# Minibinder design against a D,D-heptose 1,7-bisphosphate phosphatase

The target is D,D-heptose 1,7-bisphosphate phosphatase from a Chloroflexota bacterium.

Target sequence: MEFDLLKYRLAIFDIDGTLTEIKPEVLARQRRLVTPNYLGEQQAKPGVIQKLAELQMMGMQIALATNRGGVAFGYTSLEQAQALAQEAADLCQIPQAGVYVCPYHAKARGPRAVWEFAQESDFRKPQPGMLLQAMADYQTAVPETFFVGDLETDRQAAENAGVDFFWAAEFFGSVTPRF

Starting binder sequence: MITIVIFIKKDKDGNLYVKVKISDGKERSSPFQPISPKFLELFLEIAEEFAERHGVRIEIKRLK

Computed backbone of the complex, before any changes:
Amino acid sequence: MEFDLLKYRLAIFDIDGTLTEIKPEVLARQRRLVTPNYLGEQQAKPGVIQKLAELQMMGMQIALATNRGGVAFGYTSLEQAQALAQEAADLCQIPQAGVYVCPYHAKARGPRAVWEFAQESDFRKPQPGMLLQAMADYQTAVPETFFVGDLETDRQAAENAGVDFFWAAEFFGSVTPRF
Amino acid sequence: MITIVIFIKKDKDGNLYVKVKISDGKERSSPFQPISPKFLELFLEIAEEFAERHGVRIEIKRLK
Repeated sequence: MEFDLLKYRLAIFDIDGTLTEIKPEVLARQRRLVTPNYLGEQQAKPGVIQKLAELQMMGMQIALATNRGGVAFGYTSLEQAQALAQEAADLCQIPQAGVYVCPYHAKARGPRAVWEFAQESDFRKPQPGMLLQAMADYQTAVPETFFVGDLETDRQAAENAGVDFFWAAEFFGSVTPRF
Repeated sequence: MITIVIFIKKDKDGNLYVKVKISDGKERSSPFQPISPKFLELFLEIAEEFAERHGVRIEIKRLK
């Protein structure tokens, strides 16, 4: 499996539930939290740092792609969503990774909703826009790219982009922790 | 045969960077990327373990 990955040049990852998780002490206060609201609420999942280092040893470049529809609902700003995504890259020891954040959500409603982002967008998974943008920015082709995620919308985004997809549980489940 | 070469350089301000070149009949490399001193130590340990587990050759080259 590991050397089957040598055909790829770009690995794209979802963030929440794929690379990072909410810290236990934060979950004690907010039991259903999946996406961090503030810096310091998330941590790298076990084995992620090691697996990403191994991909780098194969000469692979790494990017992140995440939906942050809370921007469209007005629950957070685009700047905060970008900062939280960059924090995930930093925690996973890939601070130079391209970070792609989708602020759009067509169902955004309410007094805080931000009109600019309360719309359909090809950037929002399961549409492929973030994956296609990453491939363009890294100058990589479809056969040289894969996406890793933990939700069906992630798998569909990969299918729509034409790239290979791996489930996060299987992708990181093969890592032997350094201990 | 697969060969991995890890290049380590430090700029004038003391910042560390790492680049990886891998050869498997064809060569590829990453660009130089920043790395903290603590993570560099871990990164090299992971590299040694990876090389041992897969029977591949590793070289570490510290640049000026």

All structures and outcomes here are model predictions, and experiments might show different effects on binding.

1. The first variant is R53H/H54L, in the binder's helix, where R53 forms a salt bridge with target E54 and H54 rests against target F3. It ranks worse than the starting design, which remains the incumbent. Both new residues turn toward the target's tail, H53 bonding with T176 and R178, and L54 meeting T176 and F179. Binder F50 leaves target F3, and binder E49 loses its salt bridge to target R178. The tail contacts apparently cannot replace those lost.

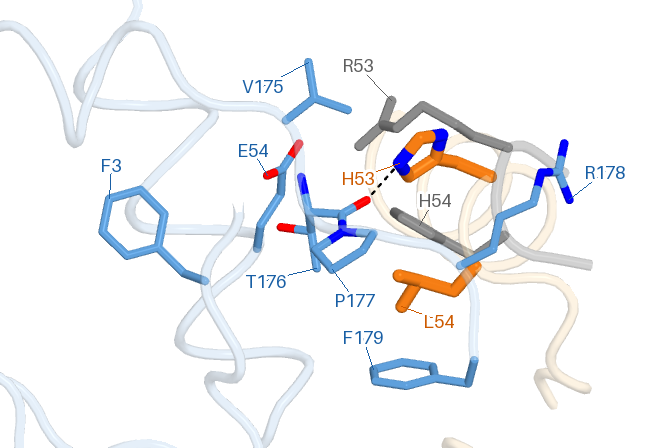
R53H/H54L near target F3, E54 and V175 to F179, with old side chains gray, new ones orange and target residues blue. Throughout, dashed lines are the polar contacts of just the one model drawn; the text follows the consensus of the predictions, so the two can differ.

2. In V20S/E45L, strand residue V20 starts against target Q56 and M57, and helix residue E45 is paired with target R178. The variant ranks better and becomes the incumbent. S20 stays beside target M57, while L45 trades the salt bridge for contact with target F179. Covering an aromatic ring with leucine may be worth more than an exposed charge pair, though either swap could be responsible.

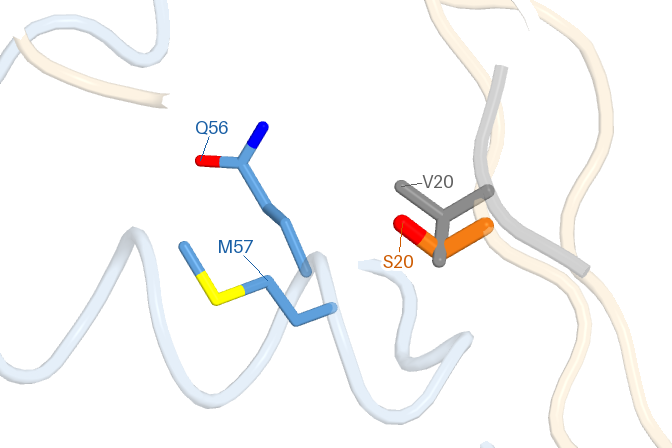
V20S beside target Q56 and M57.

3. S36E/L45V alters a loop serine with no steady target contact and the leucine on target F179. This variant ranks worse. Neither E36 nor V45 holds a contact with the target. Valine is probably too short to reach the ring, and it also suits a helix less well than leucine.

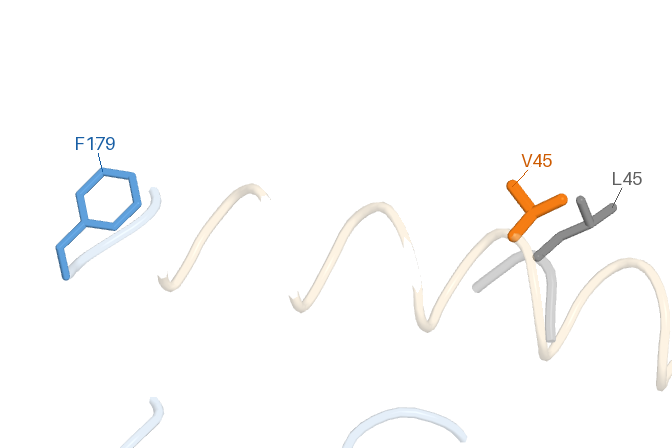
L45V and target F179.

4. F39Q/I46L changes the helix face: F39 lies against target I49 and Q93, and I46 spans target Q50, A53, M57 and F179. It ranks far worse than the incumbent. The binder shifts, Q39 meets target P95 instead, and L46 keeps only target Q50 and A53. Binder L42 and L45 also leave target F179. Losing the ring, reshaping the aliphatic side chain, or both, seems to unseat the helix.

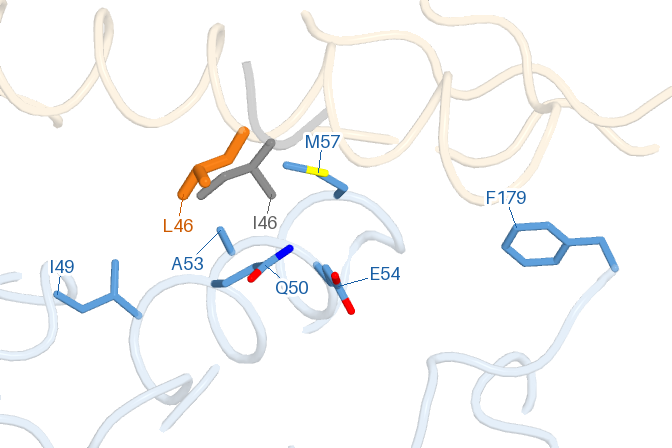
I46L among target I49, Q50, A53, E54, M57 and F179.

5. Next is Q33V/F43Y, with loop residue Q33 touching target Q96 and helix residue F43 covering target A53 and M57. The pair ranks better and is carried forward. Both new side chains keep the same partners, and binder S20 now hydrogen-bonds to the backbone of target Q56 and M57. Tyrosine preserves the aromatic cover while adding a polar tip, so the gain may come from subtly improved seating of the neighboring strand.

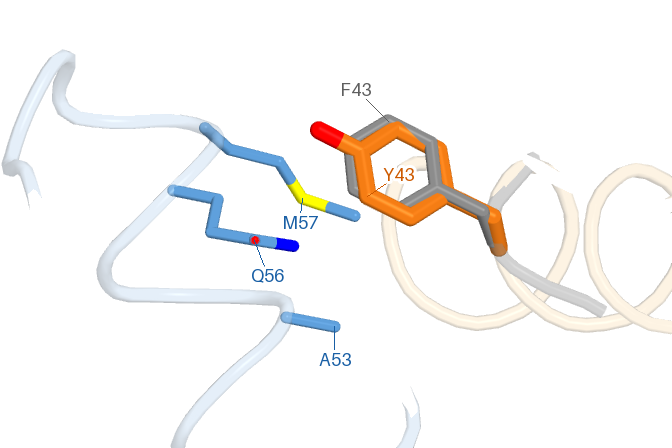
F43Y beside target A53, Q56 and M57.

6. L42D/Y43W replaces adjacent helix residues, L42 on target F179 and Y43 on target A53 and M57. The result ranks far worse. D42 still meets target F179, but a carboxylate is a poor partner for a nonpolar ring. W43 keeps target M57 and loses A53, and binder R28 loses its hydrogen bond to the backbone of target Y8. Misplaced charge and excess bulk are both plausible causes.

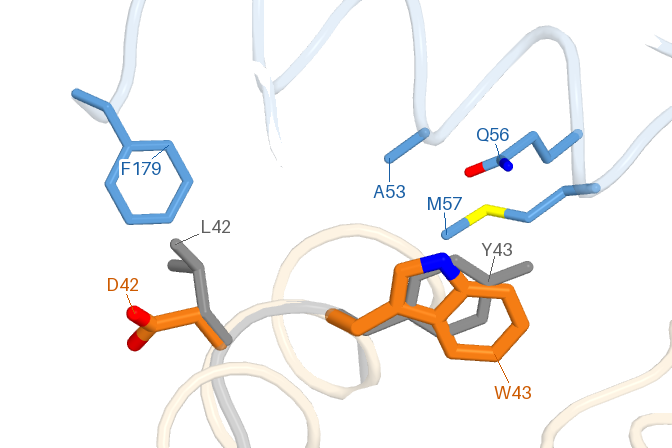
L42D/Y43W with target A53, Q56, M57 and F179.

7. V33Q/H54Y restores glutamine where V33 touches target Q96, and enlarges the helix histidine lying against target E2 and F3. Against the incumbent, it ranks far worse. Q33 hydrogen-bonds to target Q56 and Q96, and Y54 extends to target M1 while keeping E2 and F3. These added contacts do not explain the decline.

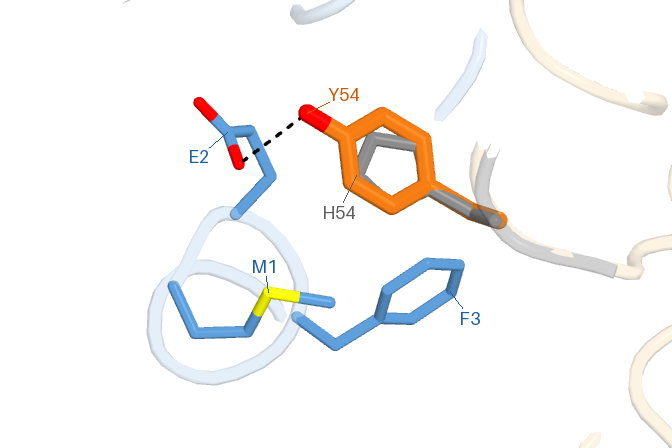
H54Y near target M1, E2 and F3.

8. S20V/H54Y pairs the same histidine swap, beside target E2 and F3, with replacement of the serine that bonds to the target backbone at Q56, M57 and G59. This also ranks far worse. V20 touches target M57 but has no hydroxyl for those bonds, and Y54 meets target M1 and F3 without E2. Tyrosine is common to this variant and the previous one, suggesting a poor fit at the target's N-terminus, though each also undoes an earlier swap.

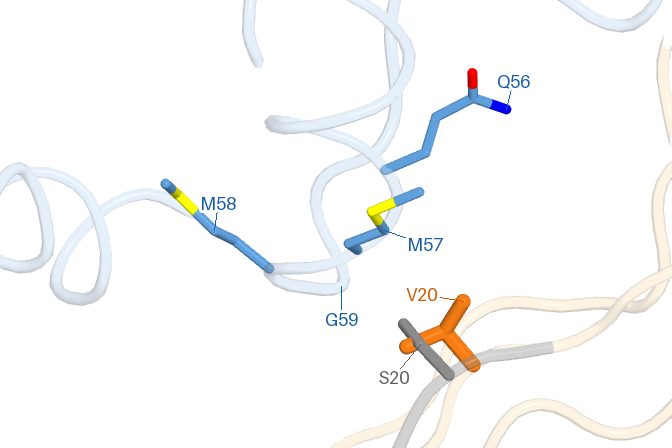
S20V alongside target Q56, M57, M58 and G59.

9. I22V/V56I shortens a strand residue touching target L6 and M58, and lengthens a loop residue touching target F3. The variant ranks better and takes over as incumbent. V22 keeps target M58, and I56 stays on target F3. Binder I2 now reaches target L6, and binder I4 reaches target M57. Redistributing this little bulk probably lets the nonpolar surfaces fit more closely.

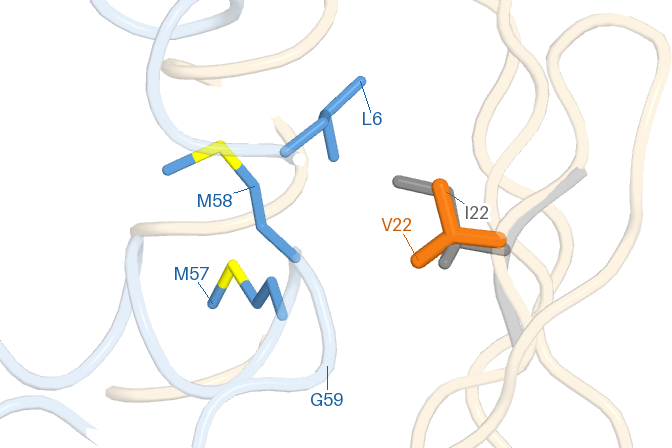
I22V with target L6, M57, M58 and G59.

10. L45V/R53E changes the leucine on target F179 and reverses the charge of the arginine bridging target E2 and E54. It ranks worse. V45 again falls short of the target, and binder I46 and E49 also lose target F179. E53 only grazes target R178, with the salt bridges gone. An acid is probably unwelcome beside the target's glutamates, but its cost cannot be separated from that of valine.

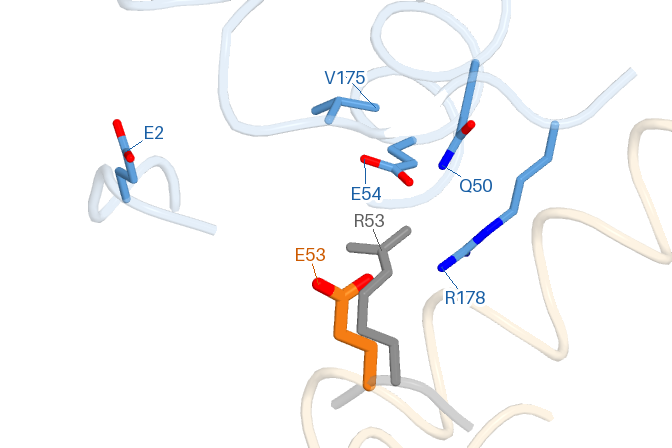
R53E amid target E2, Q50, E54, V175 and R178.

11. In S30H/P34Y, strand residue S30 sits against target G59, and loop residue P34 just brushes target Q96. The ranking is about the same, so the incumbent stays. H30 bonds to the backbone of target Q56, while binder S20 loses its own bond there. Y34 meets target P95 and Q96, with a backbone hydrogen bond to the latter. This edge seems to accept larger residues without rewarding them.

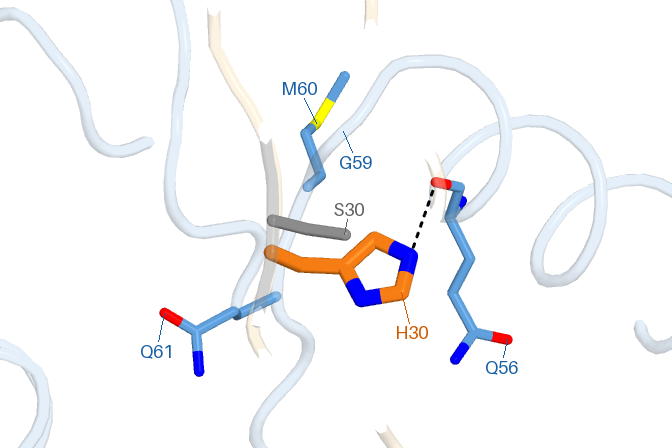
S30H near target Q56, G59, M60 and Q61.

12. P31I/L42I swaps a loop proline touching target Q61 and the helix leucine touching target F179. The variant ranks worse. I42 keeps its partner, but I31 has no steady target contact. Binder I2 and R28 no longer lie against target L6, and binder S20 loses its bond to target Q56. Proline may have held the loop in shape, or beta-branching at position 42 may disturb the helix.

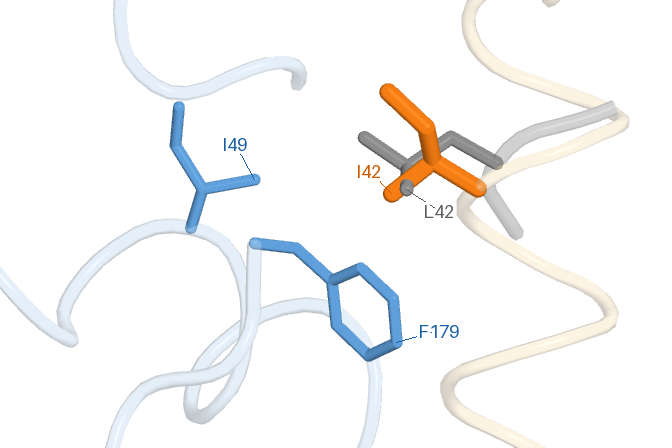
L42I with target I49 and F179.

13. I6E/F50S puts polar residues in place of strand residue I6, which grazes target M57, and helix residue F50, which contacts target F3, E54 and M58. It ranks far worse. The prediction settles on no reliable binding position, so new contacts cannot be read. Removing the ring probably empties a central hydrophobic site, and glutamate may also destabilize the binder's own core.

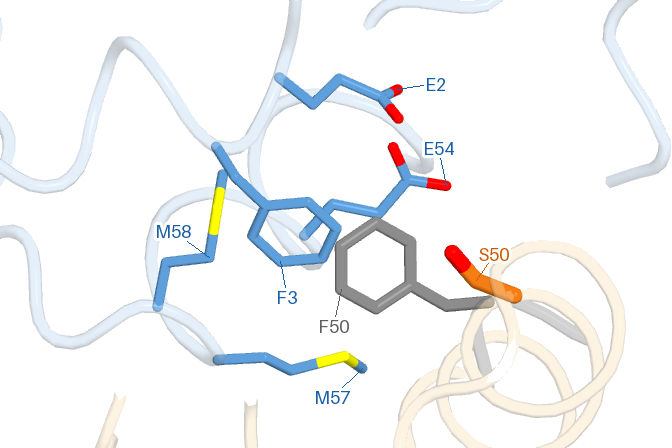
F50S, with the variant laid onto the earlier design's pose, near target E2, F3, E54, M57 and M58.

14. I2V/I6V trims loop residue I2, on target F3 and L6, and strand residue I6, at the fringe of target M57. The rank is essentially unchanged, and the incumbent is retained. V2 keeps both partners, while V6 loses the marginal contact. Both positions appear to tolerate a slightly smaller nonpolar side chain.

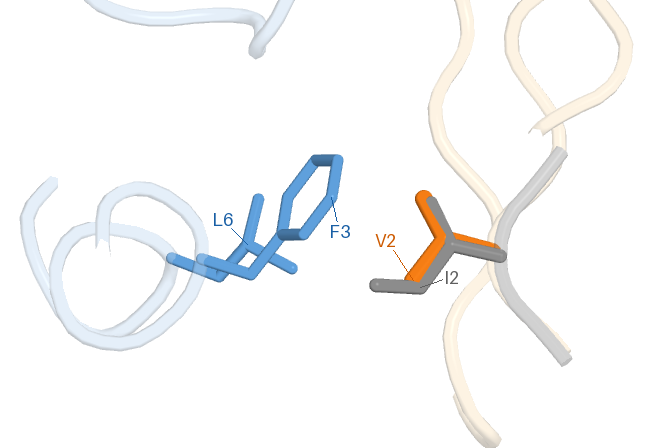
I2V beside target F3 and L6.

15. S20R/D24R replaces the serine bonded to the backbone of target Q56 and M57, and a loop aspartate touching target L6. This pair ranks far worse. The pose shifts, and R20 engages target Q56 but loses M57. R24 bonds to the backbone of target L6, Y8 and M58, close to the like charge of target R9, while binder R28 loses its bonds to L6 and Y8. The new arginine seems merely to displace the existing one, and position 20 may lack room for a long side chain.

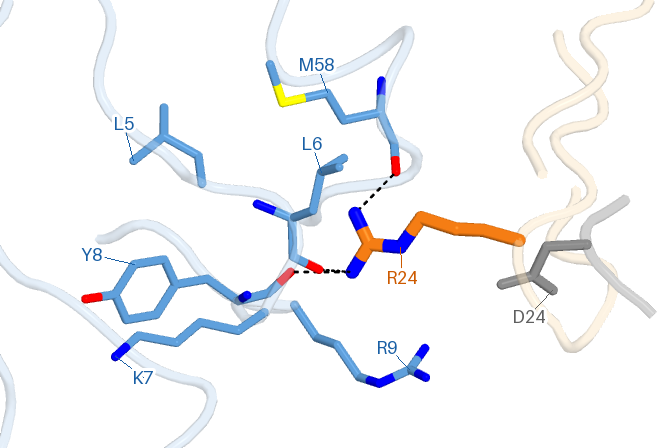
D24R, with the old binder laid onto the new pose, near target L5 to R9 and M58.

16. V22L/P34R enlarges the strand valine on target M58 and replaces the proline brushing target Q96. It ranks worse than the incumbent. L22 touches target L6 as well as M58, and R34 finds no steady partner. Binder I2 loses target L6, and binder S20 loses its bonds to target Q56 and M57. Like the earlier isoleucine, leucine may take space that lets its neighbors settle, though arginine could contribute.

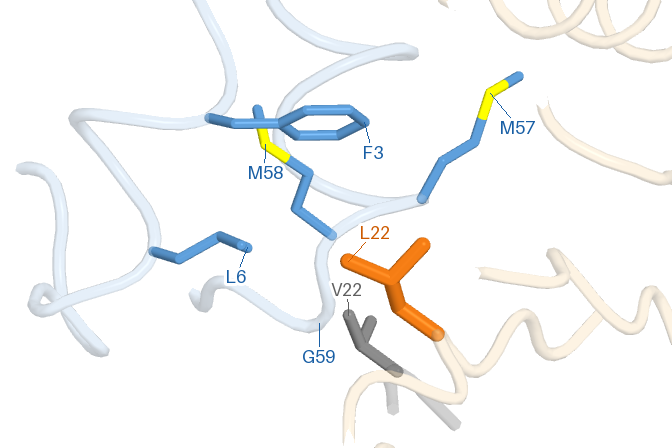
V22L among target F3, L6, M57, M58 and G59.

The best design is variant 9, carrying V20S/I22V/Q33V/F43Y/E45L/V56I. It ranks far better than the start, and its interface is predicted with confidence.

Final binder sequence: MITIVIFIKKDKDGNLYVKSKVSDGKERSSPFVPISPKFLELYLLIAEEFAERHGIRIEIKRLK

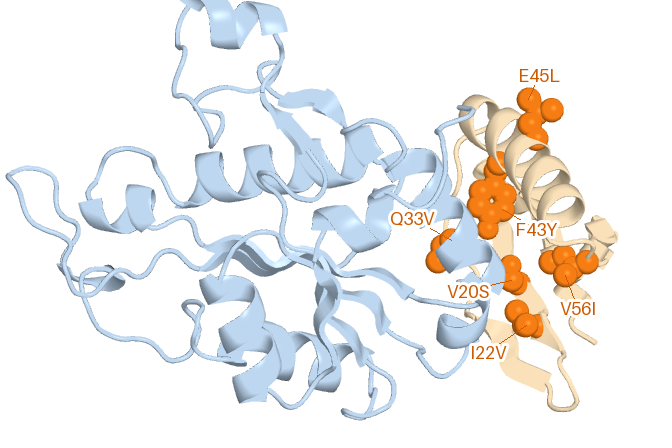
The final complex, with the target pale blue, the binder pale orange and side chains that differ from the start as orange spheres.

The predictions favor closely fitted nonpolar cover over target F3, L6, A53, M57 and M58. The binder supplies it with aromatic Y43 and F50, aliphatic I46 and I56, a compact V22, and isoleucine or valine at position 2. Binder F39 extends this surface to target I49, while leucines at binder positions 42 and 45 cover target F179.

Around that surface, the favored polar residues are a small S20 bonding to the backbone of target Q56 and M57, R28 bonding to the backbone of target L6, Y8 and M58, and R53 with H54 facing the target's acidic E2 and E54 region. The binder's edge loop is best left with P31 and V33.

The predictions disfavor polar replacements for binder F39, L42 or F50, valine at 45, extra bulk at 20, 22, 43 or 54, loss of the positive charge at 53, and a competing arginine at 24. Because every swap was tried with a partner, these preferences are inferences. Added contacts alone do not reliably improve a design, particularly when they displace existing ones.